# Nanobody substitutions against a CATRA-Associated Small Protein domain

The target is the CATRA-Associated Small Protein domain-containing protein from *Streptomyces*.

Target sequence: MNDDRWARAAEDALTVLELLPDMEATPQEWARVEQLLATAVETAADRRDAEALTAAIREVKDLTGAYHGPARLPEQPPQPPGPPVLDRIPKLVQKIGRLLPGSDA

Starting nanobody, numbered sequentially along the chain: DVQLQESGGGLVQAGGSLRLSCAASGSTGRPIMMGWWRQAPGKEREFVARILLERYVDLADSVKGRFTISIDSAENTLALQMNRLKPEDTAVYYCFAFQSRDYWGQGTQVTVSS

The predicted pose of the binder on its target:
Amino acid sequence: MNDDRWARAAEDALTVLELLPDMEATPQEWARVEQLLATAVETAADRRDAEALTAAIREVKDLTGAYHGPARLPEQPPQPPGPPVLDRIPKLVQKIGRLLPGSDA
Amino acid sequence: DVQLQESGGGLVQAGGSLRLSCAASGSTGRPIMMGWWRQAPGKEREFVARILLERYVDLADSVKGRFTISIDSAENTLALQMNRLKPEDTAVYYCFAFQSRDYWGQGTQVTVSS
């Protein structure tokens, strides 16, 4: 079993989820983040799939870390996440956290 | 490496209270998870309480409303406040931390007499 790989992926995912409320992104980027959290991240957690979790979280990081330079006026300015993202975070943190080593988590 | 040292265990009458503490030491940062597990004689170790990211609390059903978990991030100590103790709470209580790997304390005995 690749428990070390899962544990590292889970630890990384939890760190990213903790930071999301303080990040800014466009509404379109937040919609994609919500979709990733609702599908790819949750499914990877359900399956304890370290590779899938890492890939999904990498995409979340890319979306929320992107530079939105002033090359032209954006359709929507970057903003903090709204309820669809914020409401998912505690549930995912608890789900992923319960899968960390400790046998009962 | 993280080292965990429990304290605060002892003998208490049913209905009483105890506060367990766990001091974490080592050259690492904040653990992703800290918590308490317990083991009664002849039984398997069981989950009591955990805190994730120093924020998200989860408690076993059997202790909800009676136990409270907290962390002092400045002193890097984990606490378990145990109120309205029952004889069935008698066990060795182990501090647990996860930070890249799991770490266990050596345990502290809690004995609740009727």

Structures and effects on binding alike were computed, by scoring interfaces that a model had generated; nothing was measured.

## V57N

The first variant carried one CDR2 substitution, V57N, and its predicted effect was neutral, so the starting design remained the current lead. V57 had met the target through its backbone, which hydrogen-bonded to the target's Q94. N57 kept that same bond. Swapping an apolar side chain for a polar one probably mattered little because the contact here belongs to the backbone, not to the side chain.

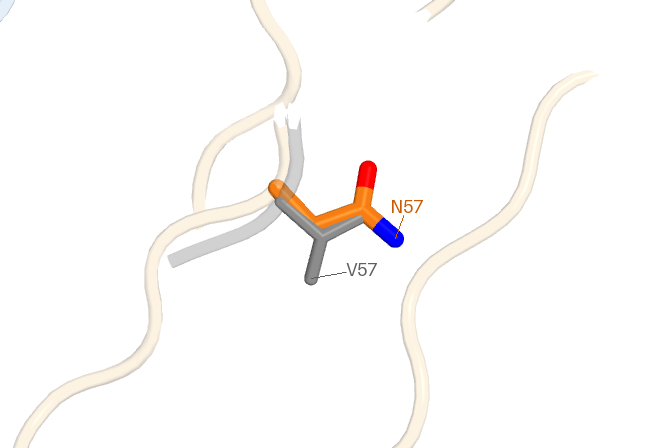
Close-up of V57N, with the old side chain in gray and the new one in orange; no target residue is close enough to be drawn. Throughout, dashed lines are the polar contacts of just the one model drawn; the text follows the consensus of the predictions, so the two can differ.

## V57E and F98M

This variant paired V57E in CDR2 with F98M in CDR3, and it was a far poorer predicted binder than the current lead, which was kept. In the lead, V57 gave its backbone hydrogen bond to target Q94, while F98 packed against the target's A7, E11, L100 and P101. The model found no reliable placement for the variant, so its new contacts cannot be read. Methionine is apolar but lacks an aromatic ring, and glutamate brings a negative charge; either could have contributed, and the pair does not show which did.

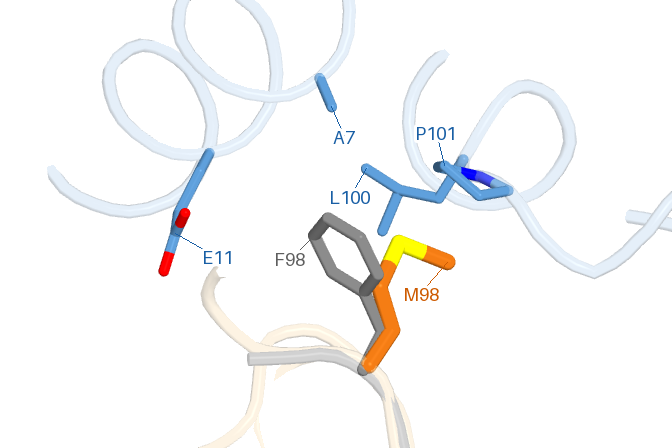
Close-up of F98M, the variant laid onto the current lead's pose, with the target's A7, E11, L100 and P101 in blue.

## R50W and L52V

Two CDR2 substitutions came together here, R50W and L52V, and the modelled interface deteriorated sharply; the lead was not replaced. R50 had lain against target R98 despite the like charges, and L52 had packed on the target's V93 and G97. Tryptophan removes the charge clash but is much bulkier, while valine is a slightly smaller apolar residue. No trustworthy pose emerged, so the contacts do not explain the loss, and it cannot be assigned to either change from this variant alone.

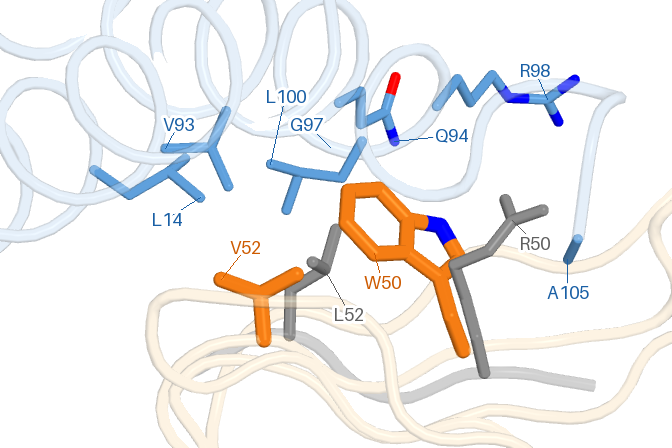
Close-up of R50W and L52V, with the target's L14, V93, Q94, G97, R98, L100 and A105 in blue.

## R30Y

R30Y, a single substitution in CDR1, was predicted to impair binding, and the current lead stood. R30 had formed a salt bridge with the target's E18. Tyrosine is uncharged at neutral pH and cannot replace that ionic pairing, which is a likely reason for the poorer prediction. The variant's own pose was too uncertain to show what Y30 did instead.

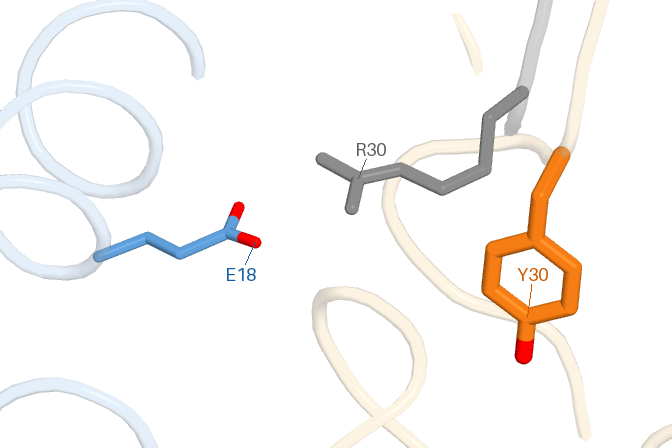
Close-up of R30Y, with the target's E18 in blue.

## Y56L

With Y56L, again in CDR2, the predicted effect was negative, and the lead carried on unchanged. Y56 had packed on the target's P90 and V93, an apolar patch. Leucine is apolar too, but it is smaller and has no aromatic ring, so it may have covered that patch less well. This is an inference from the lost side chain, since the variant gave no dependable set of new contacts.

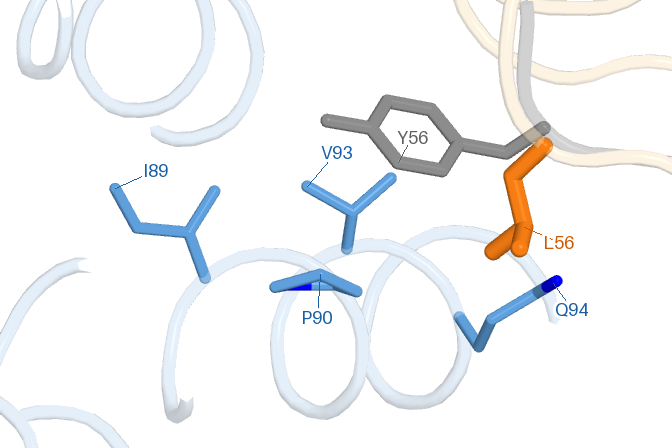
Close-up of Y56L, the variant laid onto the current lead's pose, with the target's I89, P90, V93 and Q94 in blue.

## L53V

L53V shortened an apolar CDR2 side chain and left predicted binding about level with the current lead, which was retained. L53 had packed on the target's E18 and V93. V53 still touched E18 but packed on L14 rather than V93, while the neighboring L52 gained a contact with Q94 of the target. One apolar contact was in effect traded for another, which fits an unchanged prediction.

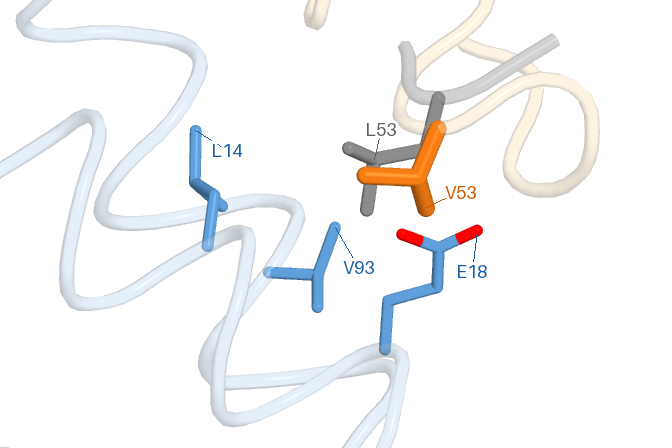
Close-up of L53V, with the target's L14, E18 and V93 in blue.

## L53I

At the same position, L53I was a poorer predicted binder than the current lead, so L53 stayed. The starting point was again leucine packed on target E18 and V93. Isoleucine has the same number of carbons as leucine and is just as apolar, with its branch placed closer to the backbone. Valine shares that branching and had been tolerated, so branching alone does not account for the result. With no firm pose for I53, the contacts leave the drop unexplained.

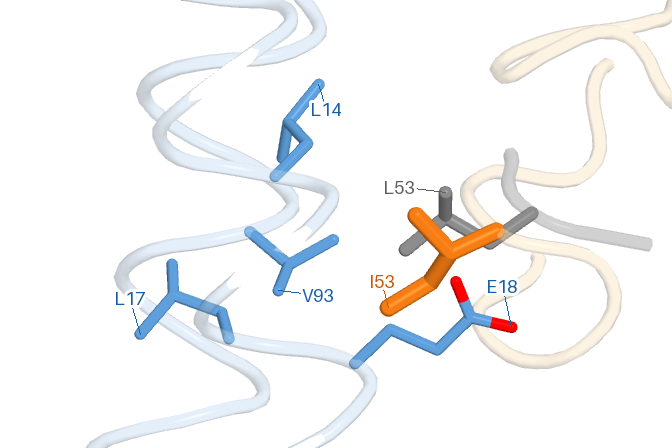
Close-up of L53I, with the target's L14, L17, E18 and V93 in blue.

## Y56D and F98L

Y56D in CDR2 and F98L in CDR3 were made together, and the variant was predicted to bind far less well than the current lead, which was kept. Y56 had packed on the target's P90 and V93; F98 had packed on A7, E11, L100 and P101. Both substitutions removed an aromatic ring, and aspartate also set a negative charge beside an apolar patch, a plausible source of the loss. The complex was not modelled with confidence, and the two effects cannot be separated.

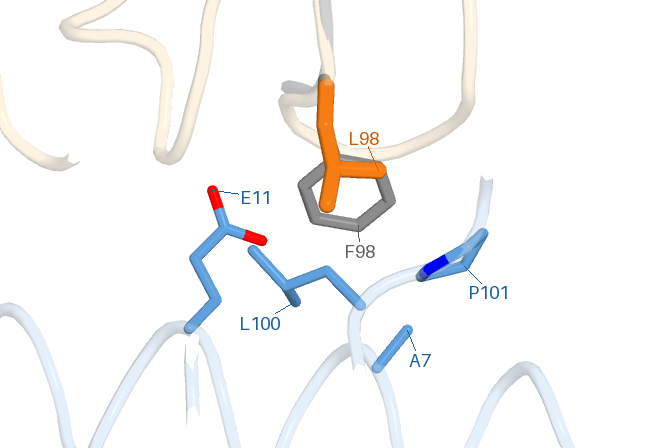
Close-up of F98L, the variant laid onto the current lead's pose, with the target's A7, E11, L100 and P101 in blue.

## L52V and R55K

L52V returned, this time alongside R55K, also in CDR2, and the modelled interface improved: this variant became the current lead. L52 had packed on the target's V93 and G97; V52 held on to V93 and took up L14 in place of G97. Residue 55 had no steady contact with the target either as arginine or as lysine, and both are positively charged. Elsewhere, the binder's W104 gained packing on target G102. The new apolar contact with L14 may have helped, but the pair was never split, so neither substitution can claim the gain. The result does show that L52V is compatible with a better prediction, which shifts some suspicion for the earlier loss toward R50W.

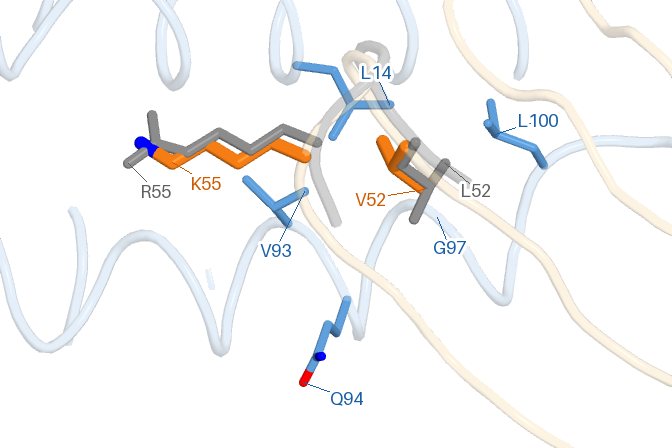
Close-up of L52V and R55K, with the target's L14, V93, Q94, G97 and L100 in blue.

## S100R

Built on the new lead, S100R in CDR3 was a far poorer predicted binder, and the lead held its place. S100 had used its backbone to hydrogen-bond with target E11. Arginine still has a backbone, and its positive charge might even seem suited to a glutamate, but its side chain is far larger than serine's. That bulk may not have fitted here. The uncertain pose gives no direct view of the cause.

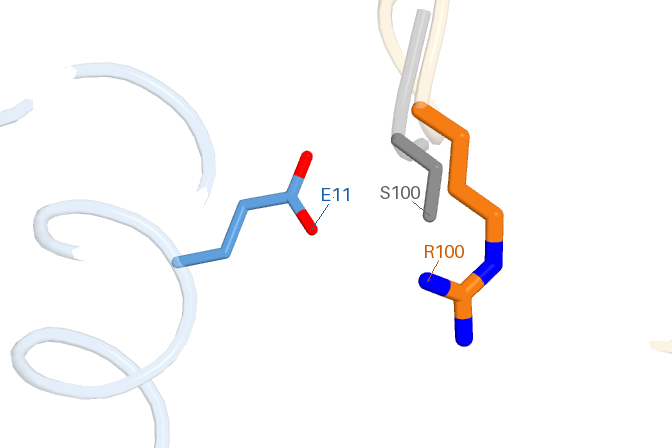
Close-up of S100R, with the target's E11 in blue.

## F98Y

F98Y, in CDR3, was predicted to improve binding and became the current lead. F98 had packed on the target's E11, L100 and P101. Y98 preserved all of that packing and added hydrogen bonds to R8 and E11. Other contacts moved too: W37 and F96 of the binder gained packing on target S103, the backbone of S100 switched its hydrogen bond from E11 to R8, and W104 lost its contact with G102. The likeliest reason for the gain is that tyrosine keeps the aromatic ring and adds a hydroxyl that can bond with polar neighbors.

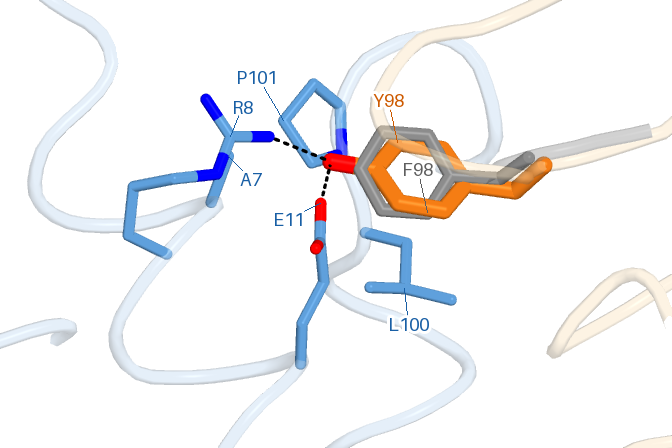
Close-up of F98Y, with the target's A7, R8, E11, L100 and P101 in blue.

## S100G and D102S

Two CDR3 substitutions, S100G and D102S, together had a negative predicted effect, and the lead with Y98 was kept. In that lead, the backbone of S100 hydrogen-bonded to the target's R8, and the binder's D102 packed on the target's G102. G100 made only a marginal contact with E11, while the side chain of S102 formed a new hydrogen bond to the backbone of P101. Y98 also lost its bond to R8. The new bond may not have compensated for the two lost at R8, though the blame cannot be divided between the substitutions.

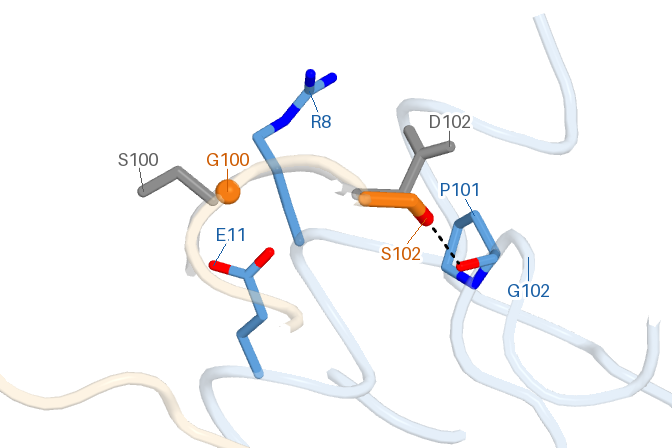
Close-up of S100G and D102S, with the target's R8, E11, P101 and G102 in blue.

## F96Y and Y98V

The CDR3 pair F96Y and Y98V gave a much worse predicted interface, leaving the current lead in place. F96 had packed on the target's G102 and S103. Y98 had packed on E11, L100 and P101 and hydrogen-bonded to R8 and E11. Valine has neither a ring nor a hydroxyl, so it could not reproduce what Y98 had done, a probable contributor to the loss. The part played by F96Y remains open, because the two were changed together and no confident pose was obtained.

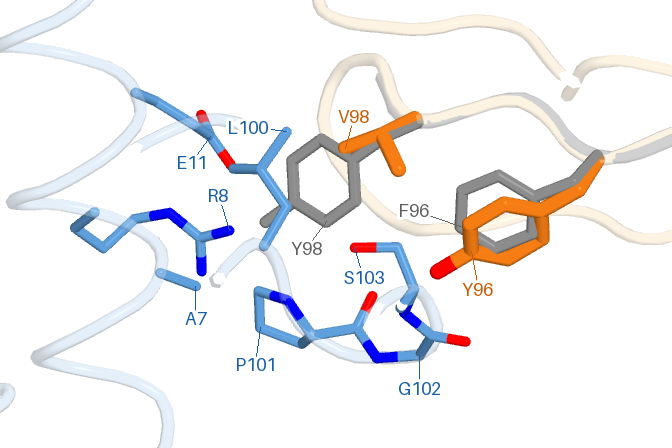
Close-up of F96Y and Y98V, the variant laid onto the current lead's pose, with the target's A7, R8, E11, L100, P101, G102 and S103 in blue.

## D58E

D58E, a CDR2 substitution, made a better predicted binder and was carried forward as the current lead. D58 had formed a salt bridge with the target's R98, and E58 formed it as well. The negative charge was preserved and the side chain became one carbon longer. That extra length may let the acid meet the arginine more comfortably, but the listed contacts are the same before and after, so they do not themselves explain the gain.

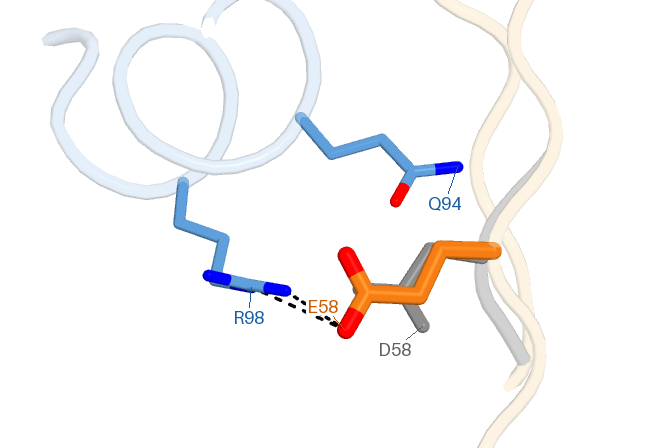
Close-up of D58E, with the target's Q94 and R98 in blue.

## D102E

The same aspartate-to-glutamate exchange in CDR3, D102E, was instead predicted to impair binding, so D102 was retained. The binder's D102 had packed on the target's G102. E102 made only faint contact with P101 and G102. Charge was unchanged, so the added length is the likelier problem: the longer side chain may simply have fitted less neatly against this part of the target.

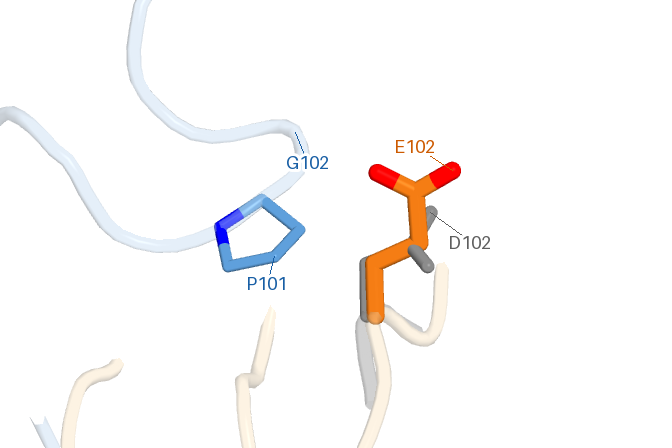
Close-up of D102E, with the target's P101 and G102 in blue.

## I32V and Y98S

I32V in CDR1 and Y98S in CDR3 were combined, and the variant was a far poorer predicted binder; the lead did not change. I32 had packed on target E11, where Y98 also packed and hydrogen-bonded, along with its contacts to R8, L100 and P101. Serine retains a hydroxyl but loses the whole ring, so lost aromatic packing is a reasonable suspect. I32V trims the side chain only slightly, yet its share was not isolated, and the modelled placement was unreliable.

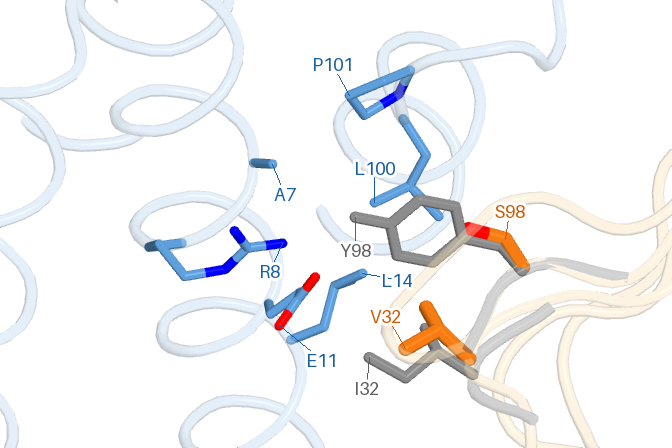
Close-up of I32V and Y98S, the variant laid onto the current lead's pose, with the target's A7, R8, E11, L14, L100 and P101 in blue.

## Y56R

Y56R put a positive charge into CDR2, and the predicted effect was strongly negative; Y56 stayed in the lead. The tyrosine had packed on the target's P90 and V93. Arginine is long enough to reach widely, but it is charged and has no aromatic ring, which probably suits this apolar patch poorly. No reliable contacts could be read for R56.

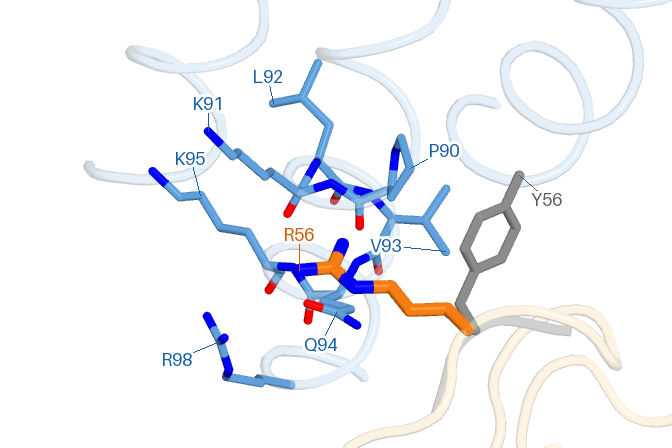
Close-up of Y56R, the variant laid onto the current lead's pose, with the target's P90, K91, L92, V93, Q94, K95 and R98 in blue.

## F96L

F96L, a single CDR3 substitution, caused the modelled interface to deteriorate badly, and the current lead was kept. F96 had packed on the target's G102 and S103, whereas L96 kept no steady contact with the target. Two hydrogen bonds to R8 also disappeared, one from Y98 and one from the backbone of S100. Leucine is apolar but smaller and not aromatic, so it probably could not fill the place of phenylalanine, and neighboring CDR3 contacts weakened with it.

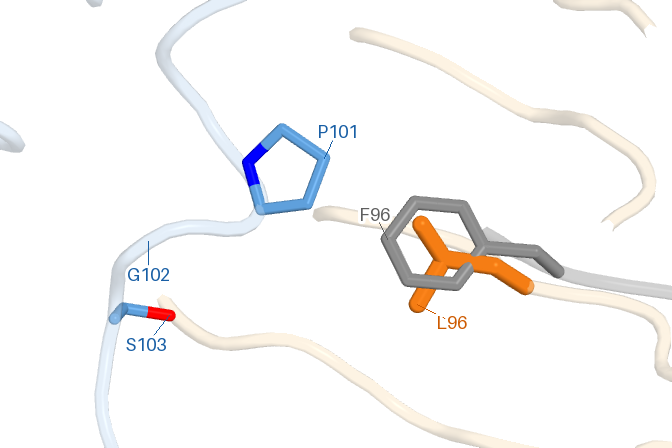
Close-up of F96L, with the target's P101, G102 and S103 in blue.

## The final design

The overall best was the lead set by D58E. It differs from the starting nanobody by L52V, R55K, D58E and F98Y, and it is a far better predicted binder than that start.

Final nanobody: DVQLQESGGGLVQAGGSLRLSCAASGSTGRPIMMGWWRQAPGKEREFVARIVLEKYVELADSVKGRFTISIDSAENTLALQMNRLKPEDTAVYYCFAYQSRDYWGQGTQVTVSS

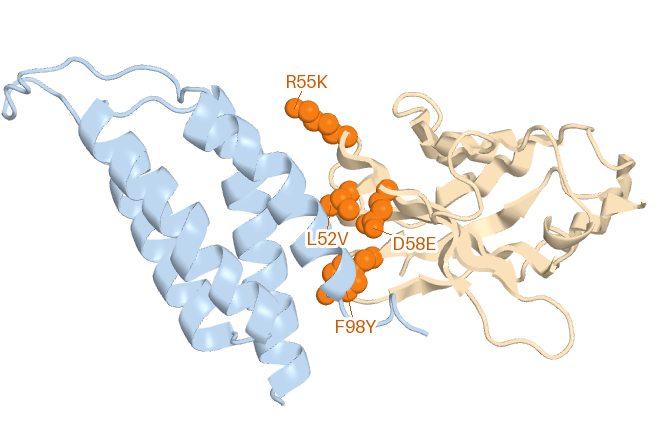
The whole final complex, with the target in pale blue, the binder in pale orange, and the side chains that differ from the start as orange spheres.

## What this target wants from a binder

The predictions favor an aromatic anchor at CDR3 position 98, packed on the target's E11, L100 and P101. Tyrosine did best, adding hydrogen bonds to R8 and E11. Methionine, leucine, valine and serine all appeared in much poorer variants, though always with a second substitution. Position 96 favors phenylalanine against G102 and S103: leucine alone was strongly unfavorable, while tyrosine was tried only in a pair.

In CDR2, the target's P90 and V93 favor tyrosine at position 56. Leucine was worse, arginine far worse, and aspartate appeared in a far worse pair, so charge is best avoided there. Positions 52 and 53 want modest apolar side chains facing L14 and V93. Valine was neutral at 53 but isoleucine was not, so small changes of shape deserve caution. At 57 the backbone bond to Q94 is the contact to preserve; asparagine was tolerated.

Charges help where they find a partner. The predictions favor arginine at position 30 facing E18, and an acid at 58 facing R98, with glutamate ahead of aspartate. At 102, by contrast, aspartate was preferred to its longer relative. Position 100 favors a small serine: arginine was strongly unfavorable, and glycine was tested only within a poorer pair. R50 is best left alone for now, since its one replacement, tryptophan, came in a far poorer pair.